Mutations in a nanobody designed against a DUF6894 family protein

The target was a DUF6894 family protein from Aureimonas altamirensis.

Target sequence: MPLYFFHVAGAVTINDDVGTVLADDHAACLTLVQSTAEVVKDAGDKFCPSAEVRASVVDRDGHSLMQLKLTLMPQRSAPSRR

Starting nanobody, numbered sequentially along the chain: QVQLQESGGGLVQAGGSLRLSCAASGSIFYIVEMGWYRQAPGKEREFVATISSSGSTDYADSVKGRFTISRDNAKNTVYLQMNSLKPEDTAVYYCAVEALTFGPGGPRHDYWGQGTQVTVSS

This is the structural model for those sequences.
Amino acid sequence: MPLYFFHVAGAVTINDDVGTVLADDHAACLTLVQSTAEVVKDAGDKFCPSAEVRASVVDRDGHSLMQLKLTLMPQRSAPSRR
Amino acid sequence: QVQLQESGGGLVQAGGSLRLSCAASGSIFYIVEMGWYRQAPGKEREFVATISSSGSTDYADSVKGRFTISRDNAKNTVYLQMNSLKPEDTAVYYCAVEALTFGPGGPRHDYWGQGTQVTVSS
């Protein structure tokens, strides 16, 4: 079973130097999605009023398999002053 | 999985101080919360203190003002500074960690250490 490493950058920083053995790339994808959601839930205060998080999964050879990007962007313009 | 190793326990005179440490190791993605619990002989395990990922703390009423919890996220380590110790503080102190890991039953799990003995003599 392949070894995978999970990293998060942006509003939250996580560097995985241990790795996790998972069944396949599909399991790694699900793990990336589920674990990133839990981090966002726990660290929600760090996202307002704007933030970006980039979560990635990498194999043992250093090849990036996929990245999940989450962006919170304010849509409301600041009031004008003249 | 995750292993927790407590240290810093021992025998101390009443009014004295001890600092407990607990280092978490293993397949840890993210630590949500770390804390300390204690169990005196013949009693149920009781809450002592917790610290969240944001640094928010909570304490049992019996230790407020005497105990301080802190964490070092770079080392995955939680500390308990225990001052003004009383004989009533005598117990086995357990480290507890809520962490995100990659295993059966989903990503969020609770882990416990094996405990370290604290004995406060009169």

All structures and effects on binding described here were computed predictions, presumably reasonable, and none was measured.

In round 1, with Phe29Tyr, Leu100Ala and Phe102Trp together, the binder's predicted hold on the target loosened. In the parent, Phe29 in CDR1 had packed against target Phe6, Val8, Ile14, Ser35 and Val39. In CDR3, Leu100 had rested on target Glu38 and Val39, and Phe102 on target Phe6, Thr20 and Thr31. The variant could not be placed reliably, and no single mutation could be blamed. The starting design remained the parent.

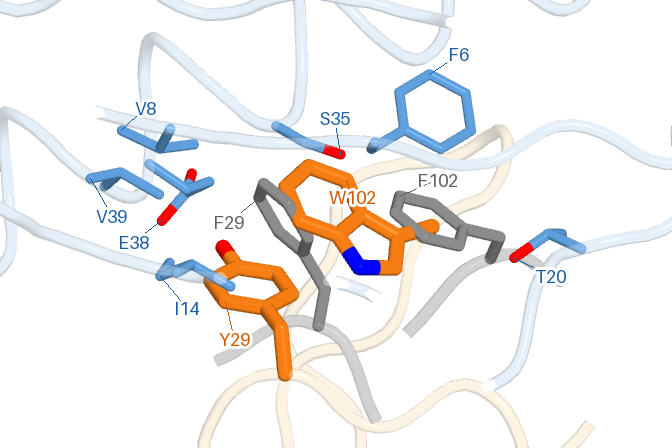
Phe102Trp and Phe29Tyr near target Phe6, Ile14, Thr20 and Val39, with old side chains in gray, new ones in orange and target residues in blue. Here and below, any dashes link polar atoms that lie close in one sampled model; the discussion ignores those that don't recur across predictions.

In round 2, Phe29Tyr alone improved predicted affinity and was carried forward. The ring kept target Phe6 and Ile14, gave up its other packing and gained a hydrogen bond to the Phe6 backbone. The site seemed to suit an aromatic ring with a polar tip, able to cover hydrophobic side chains while reaching the main chain of a strand.

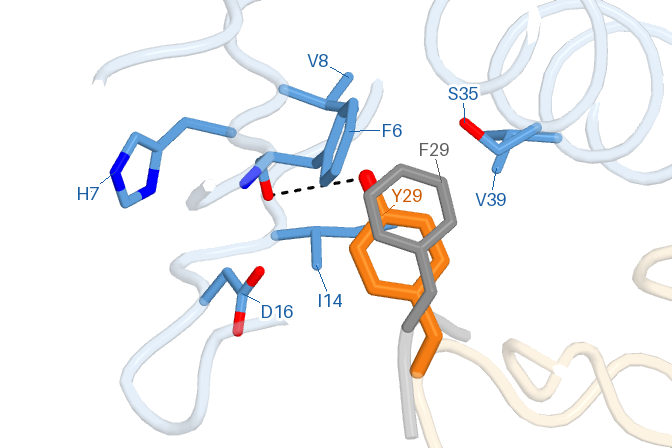
Phe29Tyr with target Phe6, Val8, Ile14 and Val39.

In round 3, the Ser27Arg variant was predicted to bind more strongly than the parent, and replaced it. Ser27 in CDR1 had made no consistent contact. Arginine reached a target loop, forming a salt bridge with Asp16, packing on Val18 and hydrogen bonding to Thr20 and the Gly19 backbone. Its length and positive charge apparently suited this acidic, polar patch, although binder Leu100 lost touch with target Val39.

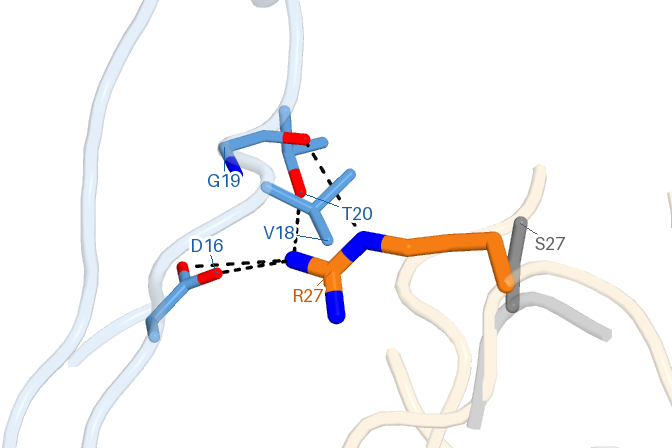
Ser27Arg with target Asp16, Val18, Gly19 and Thr20.

In round 4, swapping in Leu100Ile gave a stronger predicted binder, which became the parent. Leucine had been touching only target Glu38, whereas isoleucine lay against Ser35, Glu38 and Val39, suggesting that its earlier branch fitted the helix better. The backbone of binder Thr101 also gained a hydrogen bond to target Ser35. Binder Tyr29 left target Phe6 to hydrogen bond with Thr20, and binder Tyr30 moved from target Ile14 to Val12.

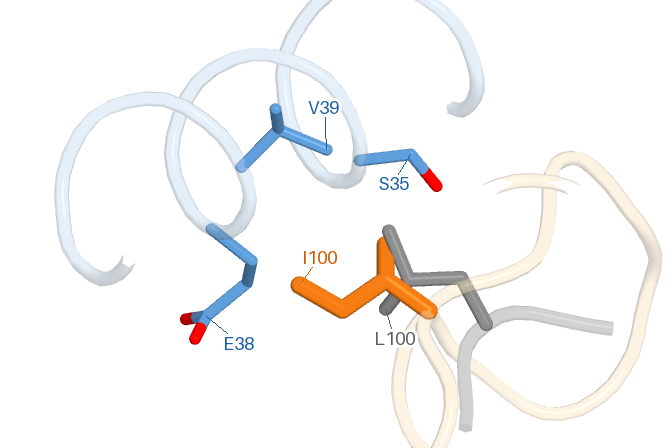
Leu100Ile with target Ser35, Glu38 and Val39.

In round 5, the mutations Tyr30Ser, Phe102Leu and Arg108His together severely compromised predicted affinity and were discarded. Tyr30 had packed on target Val12, Val39 and Asp42 and hydrogen bonded to Asp42. Phe102 had covered target Phe6, Ile14, Thr31 and Ser35, and Arg108 in CDR3 had formed a salt bridge with target Glu38. No dependable binding mode emerged. Lost aromatic surface and lost charge were both plausible causes, but could not be separated.

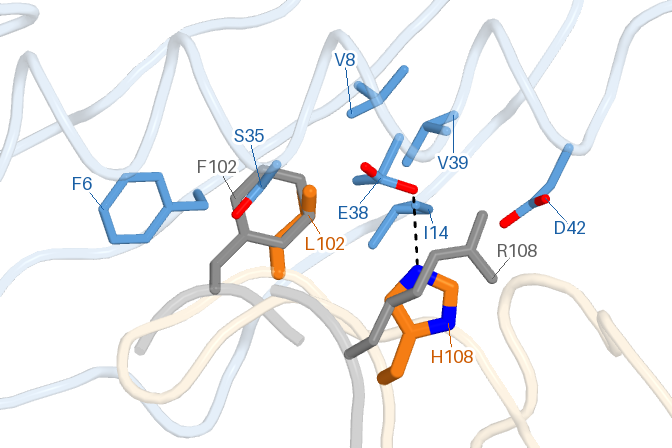
Phe102Leu and Arg108His near target Phe6, Ile14, Ser35 and Glu38.

In round 6, Val32Ile was predicted to leave binding about level with the parent, which was retained. Both side chains at this CDR1 position packed against target Asp42. The added carbon found no new partner and presumably had little to offer a carboxylate.

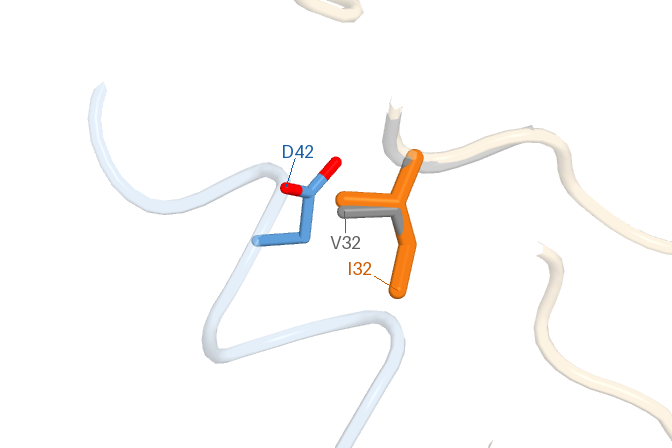
Val32Ile with target Asp42.

In round 7, with Gly103Gln, the predicted hold on the target was essentially unchanged, and the parent stayed. Gly103 in CDR3 had only grazed target Thr20, Leu22 and Thr31. Glutamine packed on Thr20, so there was room for a side chain, but the contact brought no evident benefit.

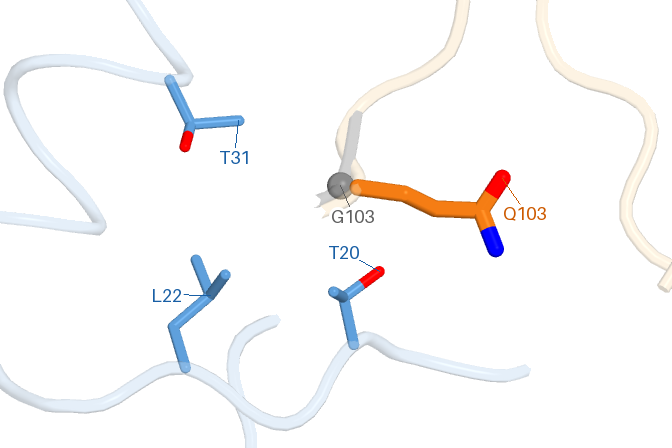
Gly103Gln with target Thr20, Leu22 and Thr31.

In round 8, Gly103Asn weakened predicted affinity and was dropped. Of the target residues near the glycine, asparagine brushed only Thr20, and the backbone of neighboring binder Phe102 lost its hydrogen bond to that threonine. Since glutamine had been tolerated, a local disturbance of the loop seemed a likelier cause than size or polarity alone.

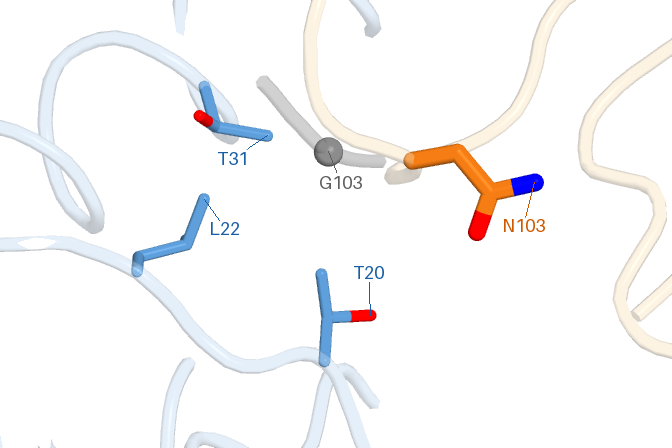
Gly103Asn with target Thr20, Leu22 and Thr31.

In round 9, the Phe102Ile variant was predicted to bind far less strongly than the parent and was rejected. Isoleucine packed on target Phe6, Thr20 and Thr31, but lost Ile14, Ser35 and the backbone hydrogen bond to Thr20. Contacts of binder Tyr29 and Tyr30 also shifted. Hydrophobicity alone was apparently insufficient, and branching close to the main chain may have fitted poorly here.

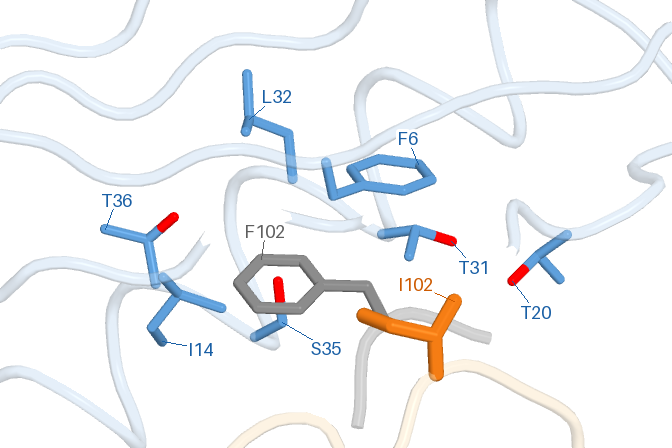
Phe102Ile with target Phe6, Ile14, Thr20, Thr31 and Ser35.

In round 10, swapping in Pro104Tyr gave a much weaker predicted binder, which was not kept. Pro104 in CDR3 had packed on target Leu22, while tyrosine found no stable partner. Binder Tyr29 also lost its hydrogen bond to target Thr20, and binder Tyr30 its packing on target Val12. Proline probably supplied both a compact hydrophobic contact and a restraint on the loop.

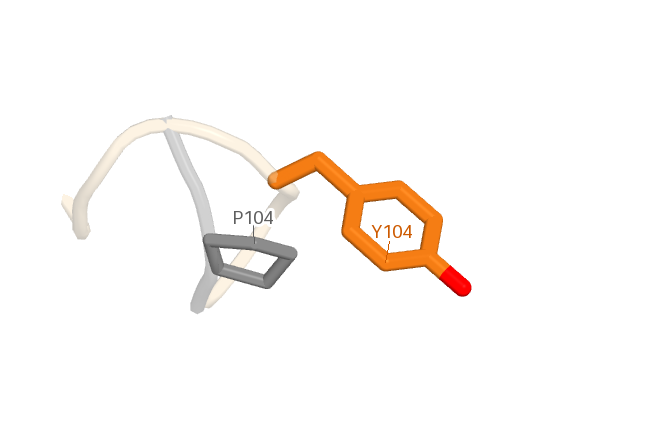
Pro104Tyr, with the old binder laid onto the new pose and no target residue close enough to be drawn.

In round 11, the mutations Tyr30Glu, Ile100Glu and Gly103Pro together sharply reduced predicted affinity, and the parent stood. The variant's position on the target was uncertain. Tyr30 had contacted target Asp42, Ile100 had contacted target Glu38, and both had covered Val39, so the glutamates might have met like charges while giving up hydrophobic packing. Proline could also have strained the loop, and the individual effects were unresolved.

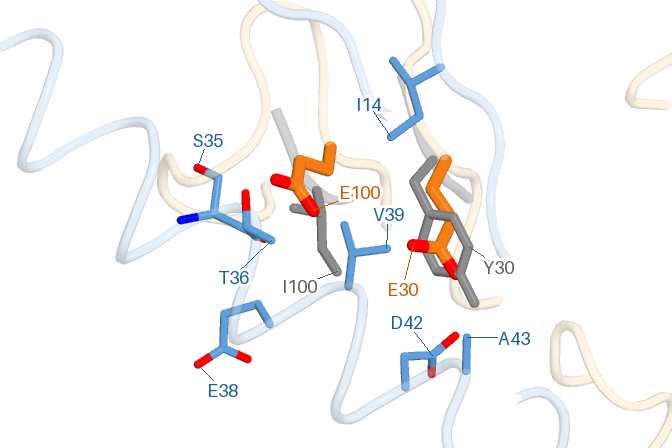
Tyr30Glu and Ile100Glu, with the variant laid onto the earlier design's pose, near target Glu38, Val39 and Asp42.

In round 12, Gly103Leu was predicted to bind about as well as the parent and was not adopted. Leucine only skimmed target Thr20, although binder Pro104 gained packing there. As with glutamine, a larger side chain was accommodated without benefit, suggesting that position 103 lay at the rim of the interface.

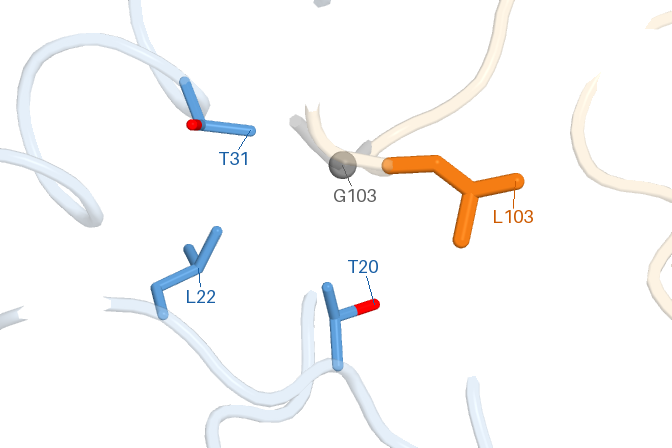
Gly103Leu with target Thr20, Leu22 and Thr31.

In round 13, with Val32His, the predicted hold loosened greatly, and valine was retained. Histidine preserved the packing on target Asp42 and added a hydrogen bond to it, so the contacts did not explain the result. A polar ring may have been harder to accommodate than valine or isoleucine.

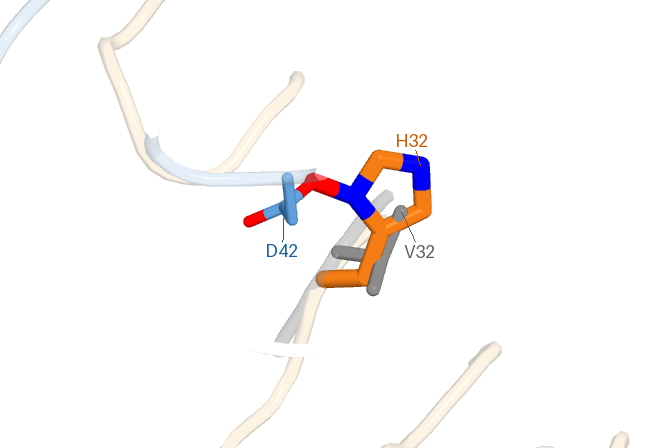
Val32His with target Asp42.

In round 14, Arg27Asn lowered predicted affinity and was set aside. In this parent, arginine had packed on target Val18 and hydrogen bonded to the Gly19 backbone, whereas asparagine bonded only to Thr20. Binder Tyr29 left target Asp16 and Thr20 for Val8, Val12 and Ser35. The shorter, neutral side chain seemed unable to engage the loop as fully.

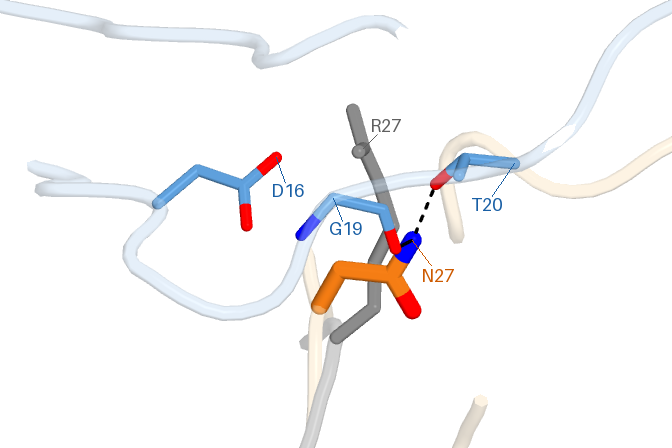
Arg27Asn, with the old binder laid onto the new pose, near target Asp16, Gly19 and Thr20.

In round 15, the Phe102Thr variant was predicted to bind much more weakly than the parent and was discarded. The binder took up a different pose, with threonine merely grazing target Val18, Gly19 and Thr20. The packing on target Phe6 and the helix was gone, as was the backbone hydrogen bond. Like isoleucine, threonine branches next to the main chain, and it offers less hydrophobic surface.

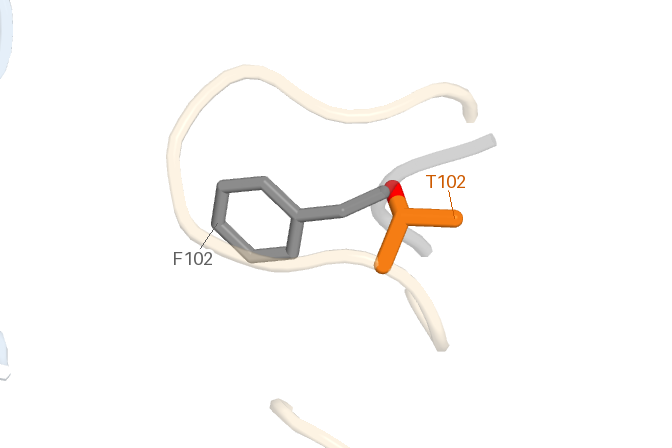
Phe102Thr, with the old binder laid onto the new pose and no target residue close enough to be drawn.

In round 16, swapping in Glu33Asp, Phe102Pro and Gly103Ser gave a stronger predicted binder, and all three were carried forward. Pro102 kept the packing on target Phe6 and Ser35 and the backbone hydrogen bond to Thr20, though not the contacts with Ile14 and Thr31. Ser103 remained as peripheral as glycine. Asp33 in CDR1 lay near the like charge of target Asp42, where Glu33 had made no lasting contact. Binder Tyr29 returned from target Thr20 to Phe6, binder Tyr30 returned to target Ile14, and binder Thr101 lost its bond to target Ser35. Proline may have stiffened the loop favorably, but no mutation could be credited individually. An aromatic residue at 102 was evidently not essential in this combination.

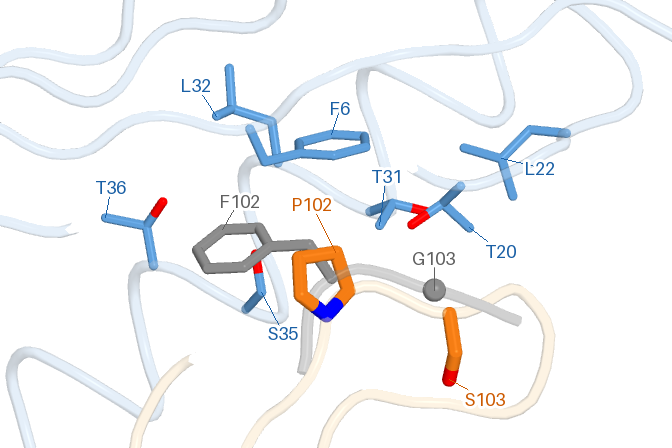
Phe102Pro and Gly103Ser with target Phe6, Thr20, Leu22, Thr31 and Ser35.

In round 17, the Tyr29Phe mutation compromised predicted affinity, and tyrosine was retained. Phenylalanine still packed on target Phe6 and Ile14 but lost the hydrogen bond to the Phe6 backbone and the contact with Asp16. Binder Asp33 was no longer close to target Asp42, which did not compensate. Together with round 2, this pointed to the hydroxyl as the useful feature.

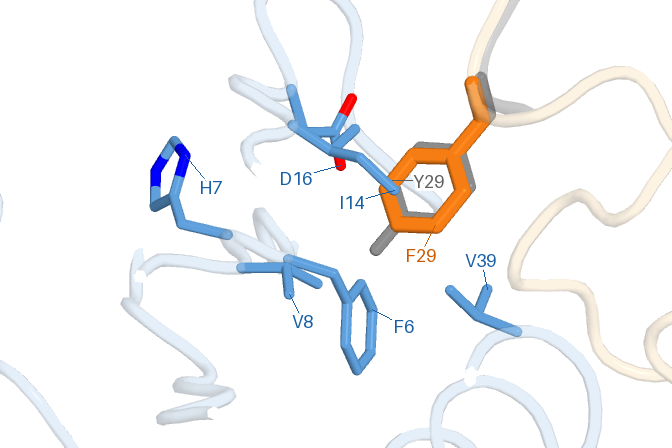
Tyr29Phe with target Phe6, Ile14 and Asp16.

In round 18, Arg27Ile was predicted to make a far poorer binder than the parent and was rejected. Arginine had formed a salt bridge with target Asp16, packed on Val18 and Gly19, and hydrogen bonded to Thr20 and the Gly19 backbone. The variant had no reliable placement, probably because a short hydrocarbon side chain could replace neither the reach nor the polar bonds.

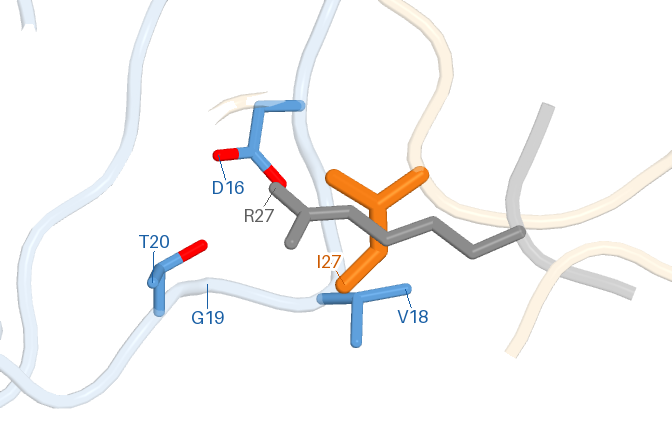
Arg27Ile with target Asp16, Val18, Gly19 and Thr20.

The best design overall came from round 16 and carried Ser27Arg, Phe29Tyr, Glu33Asp, Leu100Ile, Phe102Pro and Gly103Ser. It was predicted to bind far better than the starting nanobody, with a confidently modelled interface.

Final sequence: QVQLQESGGGLVQAGGSLRLSCAASGRIYYIVDMGWYRQAPGKEREFVATISSSGSTDYADSVKGRFTISRDNAKNTVYLQMNSLKPEDTAVYYCAVEAITPSPGGPRHDYWGQGTQVTVSS

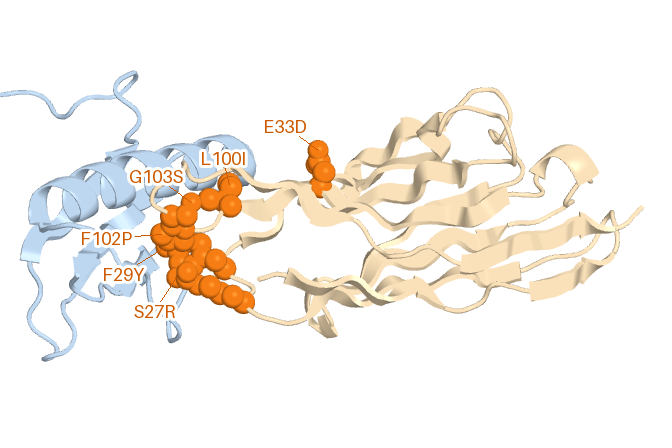
The final complex, with the target in pale blue, the binder in pale orange and side chains that differ from the start as orange spheres.

The predictions favored an interface carried by CDR1 and CDR3. Binder position 27 called for the long, positive arginine against the target loop from Asp16 to Thr20, and position 29 for tyrosine, with its ring on target Phe6 and Ile14 and its hydroxyl available for bonding. Position 100 favored isoleucine over leucine against the target helix, and position 32 a small aliphatic residue. Position 102 accepted phenylalanine or, alongside Asp33 and Ser103, proline, each packing on target Phe6 and Ser35 with a backbone bond to Thr20. Pro104 suited target Leu22. Binder Tyr30 and Ser53 hydrogen bonded to target Asp42, and binder Pro107 and Arg108 met the helix around Glu38, though none of these was tested alone.

The predictions disfavored shorter, uncharged residues at binder position 27, phenylalanine at 29, histidine at 32, isoleucine or threonine at 102, asparagine at 103 and tyrosine at 104. Glutamates facing the acidic helix were suspect, but were tried only in combination. Added bulk at 32 or 103 brought no predicted gain.